A binder to this site on a BrnT family toxin from Cyanophyceae had to cover aromatic and aliphatic side chains while accommodating the acidic residues and exposed backbone groups among them. Substitutions in a 72-residue minibinder were tested against this mixed surface, each mutant being compared with the best design so far, called the reference. All structures and changes in binding described here were computed, and none was measured.

Target sequence: MFPLQKEAEMVFFDPLAIHDLDPGCITEERFIAVGMGNMGSLLVVIYTLRGEVIRLISARRATKQERKTYEKGI

Starting binder and first reference: MSPAEIFARHYEEARRRLRAAGEPPSAANVIRVLTAEPPPALLRLARKAGRSPRSDIIGSVVPYLLEEARRQ

A model of the two together, with the target as the first chain:
């Protein structure tokens, strides 16, 4: 497991996280979450919901613009 | 009733509606149903939290699923 993936699981417990559909994928529904990881980094997480199983696809650090959007939502 | 209990009730109702319609009661389908026509209680929860209904509904699904999985 990559370190960011383990940290990224905590994003799902950030009540301030912003979630939306990922518009770039038409073959399956993907979701984007922007939220705080457990090491204090703001992360952008791509995930899918297959049935009722959560699968993390990728995680990266948020850009300055994504951080600004997150901060306005609080 | 807590926000989590309110969400769980609406999630389960959407699952039942999907099954009755012959559609898979998947999390993605529940999200589609709830975001297309958000129940008033979920609209109020999102407004109290200062969040869009879409983001609040999607973001509530994963914690709900993880809690259900813990119950086995």
């Amino acid at each position: 497991m990559f370190p960011l993936q383990k940290e990224a699981e905590m994003v799902f417990f950030d009540p301030l996280a912003i979630h939306d559909l990922d518009p770039g994928c038409i073959t399956e529904e993907r979701f984007i979450a922007v939220g705080m990881g457990n090491m204090g980094s703001l992360l952008v997480v791509i995930y899918t919901l297959r049935g009722e199983v959560i699968r993390l696809i990728s995680a990266r650090r948020a850009t300055k613009q994504e951080r600004k959007t997150y901060e306005k939502g609080i | 009733m807590s926000p989590a209990e309110i969400f769980a009730r609406h999630y389960e109702e959407a699952r039942r509606r999907l099954r009755a319609a012959g559609e898979p009661p998947s999390a993605a389908n529940v999200i589609r149903v709830l975001t297309a026509e958000p129940p008033p209680a979920l609209l109020r929860l999102a407004r109290k939290a200062g969040r869009s209904p879409r983001s609040d509904i999607i973001g509530s699904v994963v914690p709900y699923l993880l809690e259900e999985a813990r119950r086995q």

Pro63Arg was predicted to improve binding greatly and became the reference. In binder helix 4, the proline had only grazed target Phe12, and the arginine lay just as loosely against Phe12 and Asp14. Nearby, binder Val62 gained contact with target His19, and binder Leu66 with target Phe12. Because proline distorts helices, its removal probably mattered more than the arginine's own contacts.

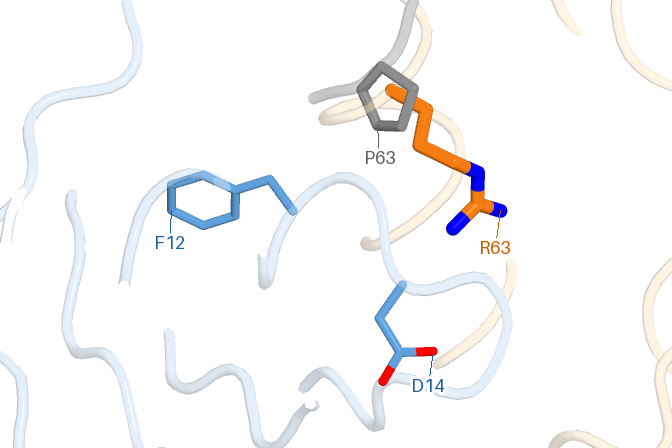
Pro63Arg is shown with target Phe12 and Asp14, with the old side chain in gray, the new one in orange and target residues in blue. Each close-up shows one of several predicted models, with close polar atoms joined by dashes; the text goes by what most predictions agree on, which may be fewer bonds.

Ala28Ser left predicted affinity essentially unchanged and was not kept. The helix 2 alanine had skimmed target Glu29, Leu49 and Gly51, and serine added only a glancing contact with Phe31.

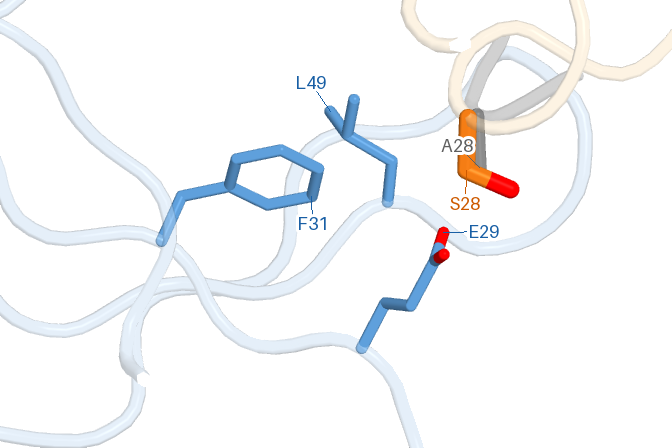
Ala28Ser is shown with target Glu29, Phe31 and Leu49.

Tyr11Ile+Val62Ala was less likely to bind, by the model, and was dropped. In helix 1, isoleucine lost the tyrosine's hydrogen bond and packing with target Glu52. In helix 4, alanine still met target Phe12 and Tyr47 but no longer reached His19 or Ile54. Either loss could have outweighed the new contacts of binder Arg63 with target Phe12 and Phe13.

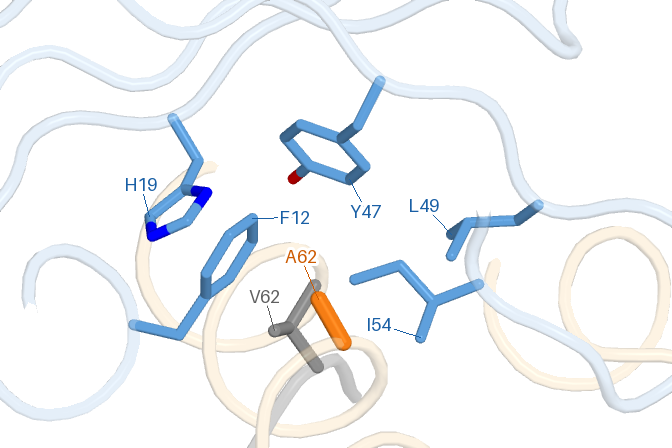
Val62Ala is shown among target Phe12, His19, Tyr47, Leu49 and Ile54.

Predicted affinity was higher for Leu66Lys+Glu68Gln, and both helix 4 substitutions entered the reference. Lysine preserved the leucine's packing against target Phe12, Phe13 and Ile54 and added a salt bridge to Glu9, as its hydrocarbon stem and charged tip allow. Position 68 made no lasting target contact before or after, so lysine was the likelier contributor, although it was not tested alone. Binder Arg51 also shifted its hydrogen bond from the backbone of target Pro15 to that of Leu16 and settled against Leu16 and Ile18.

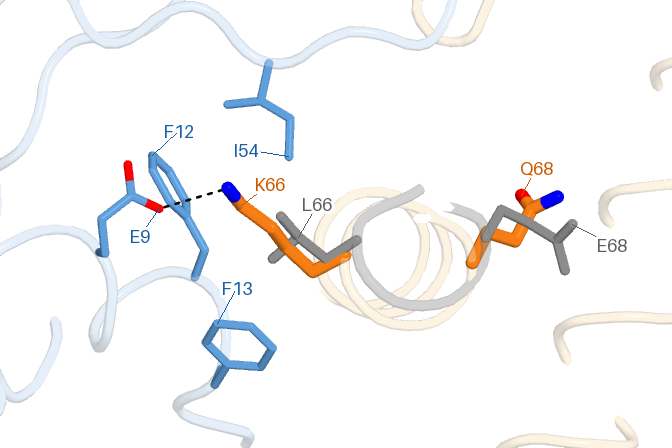
Leu66Lys+Glu68Gln is shown with target Glu9, Phe12, Phe13 and Ile54.

Arg51Val+Leu65Ser was predicted to impair binding severely and was rejected. The loop arginine had bonded to the backbone of target Leu16 and rested against Leu16, Ile18 and Gly73, all of which the short valine gave up. In helix 4, Leu65 had covered target Glu52 and Ile54, whereas serine scarcely reached Glu52. Both losses plausibly contributed.

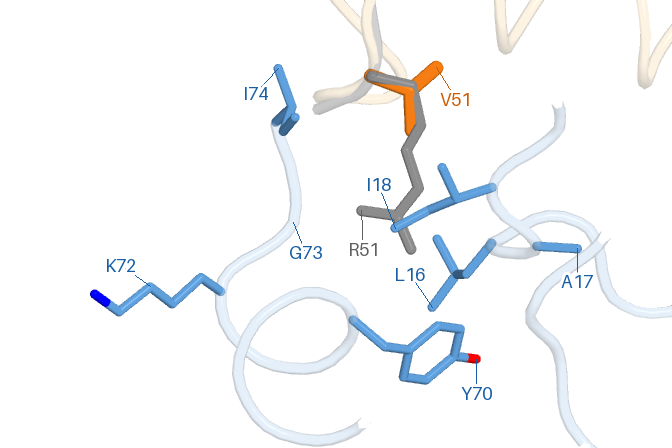
Arg51Val is shown with target residues including Leu16, Ile18, Tyr70 and Gly73.

Ala27Ile+Ile58Leu had much lower predicted affinity and was discarded. In helix 2, Ala27 had lain against target Leu49 and formed a main-chain hydrogen bond with Gly51. Isoleucine lost both and met target Glu52 instead, apparently displacing binder Tyr11 and Arg15. Leu58 in helix 4 kept the contacts with target His19, Asp20 and Phe31, though a cost from its different shape could not be excluded.

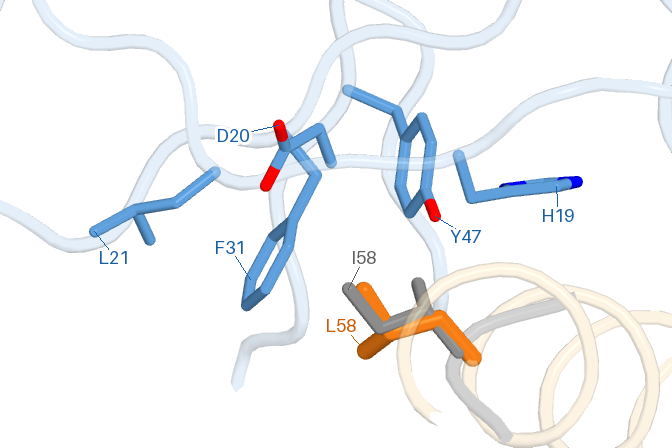
Ile58Leu is shown with target His19, Asp20, Leu21, Phe31 and Tyr47.

Leu65Ser alone made the design far less likely to bind, by the model, and the reference stood. Serine retained contact with target Glu52 but lost Ile54. Binder Tyr11 and Arg15 also lost their packing against target Glu52, as did binder Ser26 against target Gly51. A nonpolar side chain at position 65 thus seemed to cover the target's Ile54 and support the neighboring contacts.

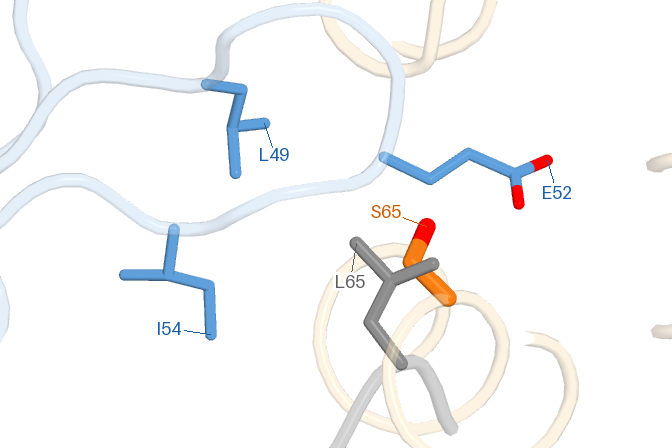
Leu65Ser is shown beside target Leu49, Glu52 and Ile54.

Ala27Leu was predicted to impair binding and was not retained. Leucine preserved the contact with target Leu49 and the main-chain bond to Gly51, and additionally reached Glu52. That glutamate, however, lost its hydrogen bond to binder Tyr11 and its packing with binder Tyr11 and Arg15. As with isoleucine, extra bulk here appeared to crowd out better partners.

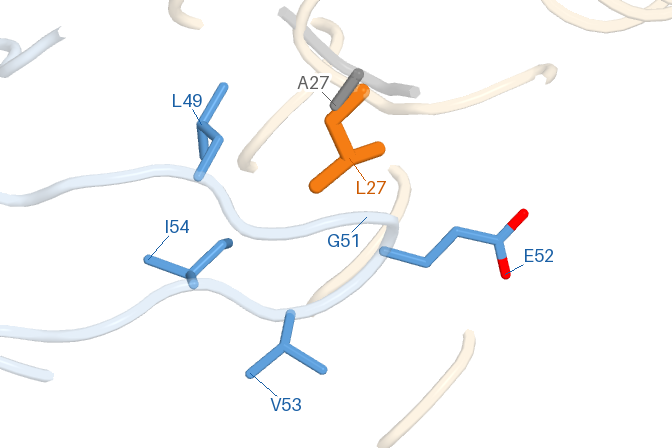
Ala27Leu is shown with target Leu49, Gly51, Glu52, Val53 and Ile54.

With Arg63His, predicted affinity was about the same, and arginine stayed. In the current reference it rested against target Pro15, while histidine found no stable partner. Binder Arg51 lost its hold on target Leu16 and Ile18, and binder Ile58 gained target Leu21. This tolerance supported the inference that the earlier gain came mainly from removing proline.

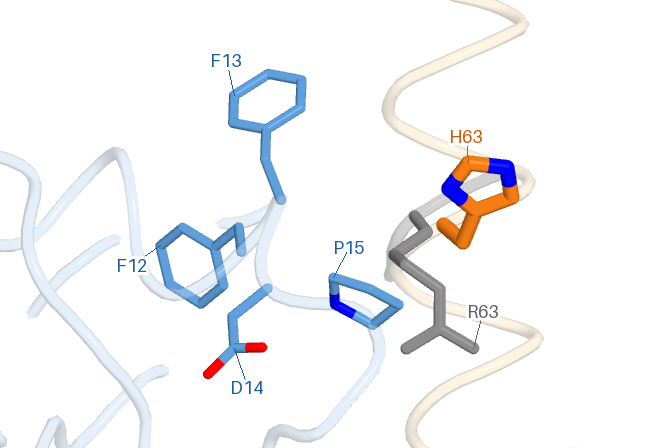
Arg63His is shown with target Phe12, Phe13, Asp14 and Pro15.

Ala27Ile+Lys66Phe was much less likely to bind, by the model, and was set aside. The mutant could not be placed reliably on the target, so its contacts were unknown. Phenylalanine could not have replaced the lysine's salt bridge to target Glu9, and isoleucine may again have crowded the region around target Gly51.

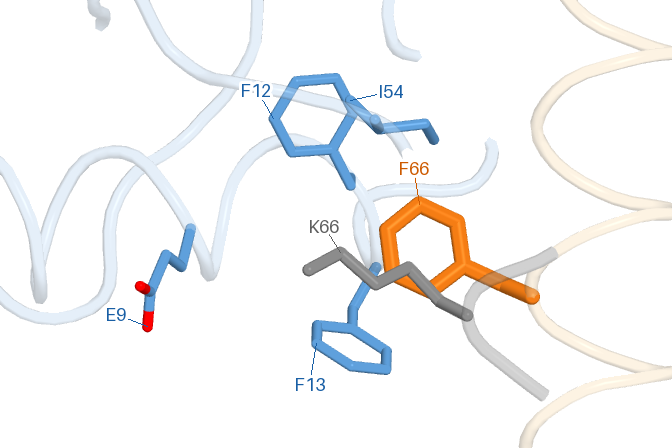
Lys66Phe is shown with target Glu9, Phe12, Phe13 and Ile54.

Predicted affinity was far lower for Tyr11Asn+Ile58Leu, which was rejected. No dependable complex emerged. Asparagine was probably too short to reproduce the tyrosine's bond to target Glu52, and leucine may have fitted His19, Asp20 and Phe31 less well, but the effects could not be separated.

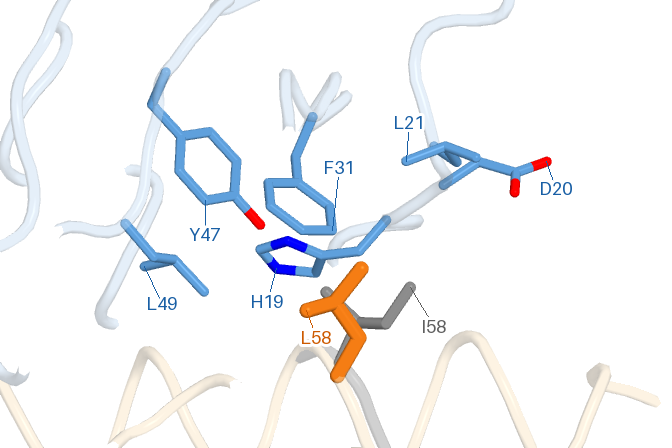
Ile58Leu is shown with target His19, Asp20, Leu21, Phe31, Tyr47 and Leu49.

Ser55Gly+Ile58Val was predicted to impair binding greatly and was dropped. Its position on the target was uncertain. Glycine removed the serine side chain at a position that had bonded to the backbone of target His19, and may have loosened helix 4. Valine offered less surface to target His19, Asp20 and Phe31.

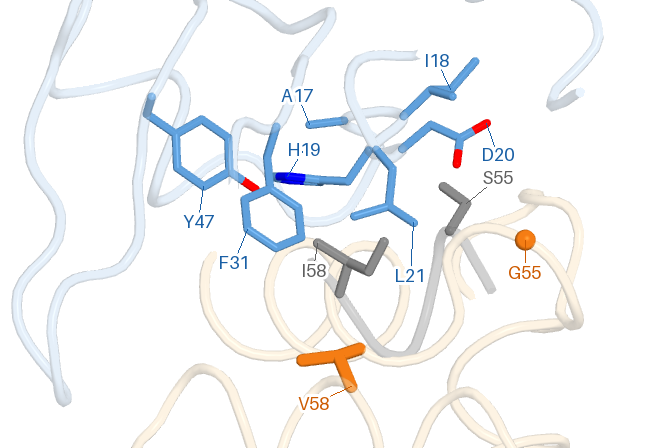
Ser55Gly+Ile58Val is laid onto the reference pose near target residues including His19, Asp20 and Phe31.

For Ile58Met+Leu65Phe, predicted affinity was much lower, and neither substitution was kept. Methionine retained the isoleucine's partners, target His19, Asp20 and Phe31. Phenylalanine stayed against target Glu52 but exchanged Ile54 for Leu49, while binder Tyr11 lost its bond to Glu52 and, like binder Arg15, its packing there. The ring may have been too bulky, although methionine could have shared the cost.

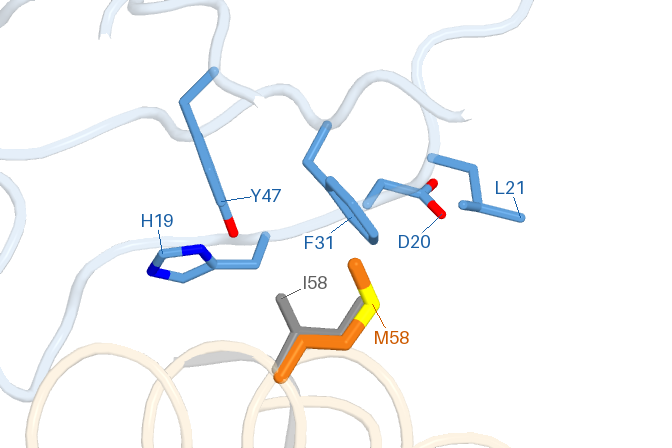
Ile58Met is shown with target His19, Asp20, Leu21, Phe31 and Tyr47.

By the model, Arg63Glu+Lys66Leu was far less likely to bind, leaving the reference in place. No trustworthy arrangement of the two proteins was found. Leucine forfeited the salt bridge to target Glu9, and glutamate put a negative charge near target Asp14. Since Leu66 had been tolerated in earlier designs, repulsion from this acidic surface was a plausible additional cause.

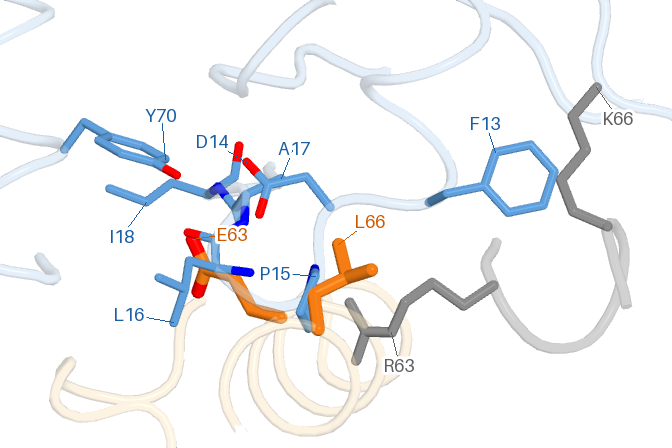
Arg63Glu+Lys66Leu is laid onto the reference pose near target residues including Phe13, Asp14 and Pro15.

Ala28Arg+Ile31Thr lowered predicted affinity sharply and was discarded. The binding geometry was unresolved. Within helix 2, arginine may have been too large for the alanine's place beside target Glu29 and Leu49, and the polar threonine may have been a poor substitute for isoleucine against target Phe31.

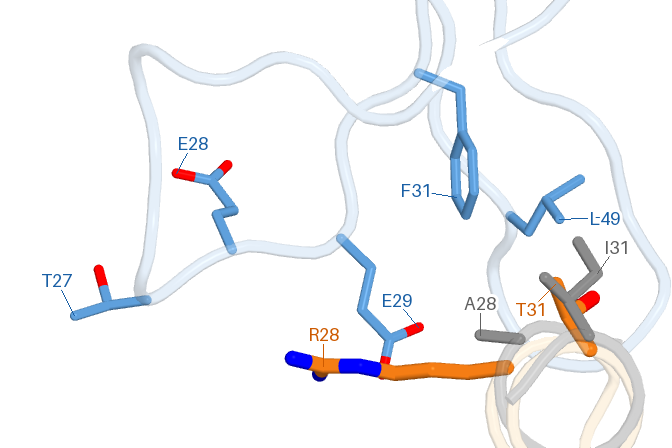
Ala28Arg+Ile31Thr is laid onto the reference pose near target Thr27, Glu28, Glu29, Phe31 and Leu49.

Ala49Arg+Leu65Ile was predicted to improve binding and became the reference. In helix 3, alanine had hardly reached target Leu16, whereas the longer arginine lay against it. Ile65 kept the leucine's contacts with target Glu52 and Ile54. Binder Arg15, Ala27 and Arg51 lost packing with target Glu52, Leu49 and Leu16, respectively, so the contacts did not fully explain the gain, and neither substitution could be credited alone.

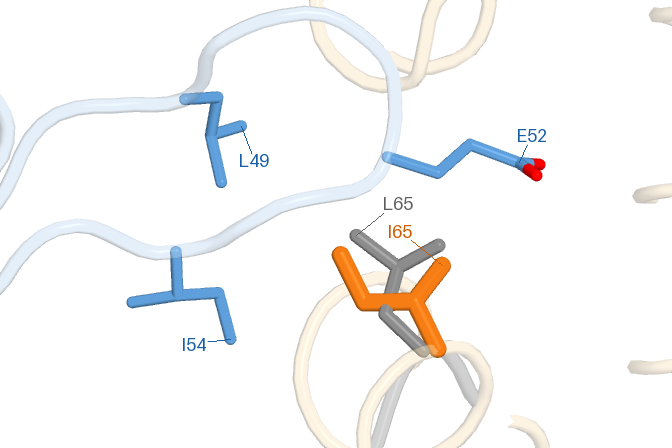
Leu65Ile is shown beside target Leu49, Glu52 and Ile54.

The best design overall was Ala49Arg+Pro63Arg+Leu65Ile+Leu66Lys+Glu68Gln, with a confidently modelled interface and far higher predicted affinity than the starting binder.

Final sequence: MSPAEIFARHYEEARRRLRAAGEPPSAANVIRVLTAEPPPALLRLARKRGRSPRSDIIGSVVRYIKEQARRQ

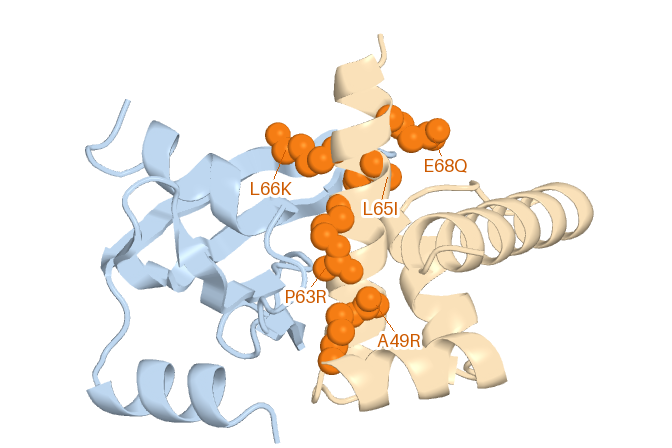
The final complex is shown with the target in pale blue, the binder in pale orange and side chains that differ from the start as orange spheres.

The predictions favored a proline-free helix 4 presenting medium-sized aliphatic side chains: Ile58 against target His19, Asp20 and Phe31, Val62 against target Phe12, Tyr47 and Ile54, and leucine or isoleucine at position 65 over target Ile54. Position 63 accepted arginine or histidine, and binder Lys66 combined nonpolar packing with a salt bridge to target Glu9. Around this core, the preferred designs paired binder Tyr11 and Arg15 with target Glu52, binder Arg54 with target Asp20, and binder Arg51 and Ser55 with the target backbone. They kept a small Ala27 beside target Gly51 and a nonpolar Ile31 on target Phe31, and the best added Arg49 against target Leu16. The predictions most clearly disfavored bulk at binder position 27 and serine at 65. On the weaker evidence of paired substitutions, they also argued against shortening binder residues 11, 51 or 62, reshaping Ile58, placing aromatic rings at 65 or 66, and bringing negative charge toward the target's acidic residues.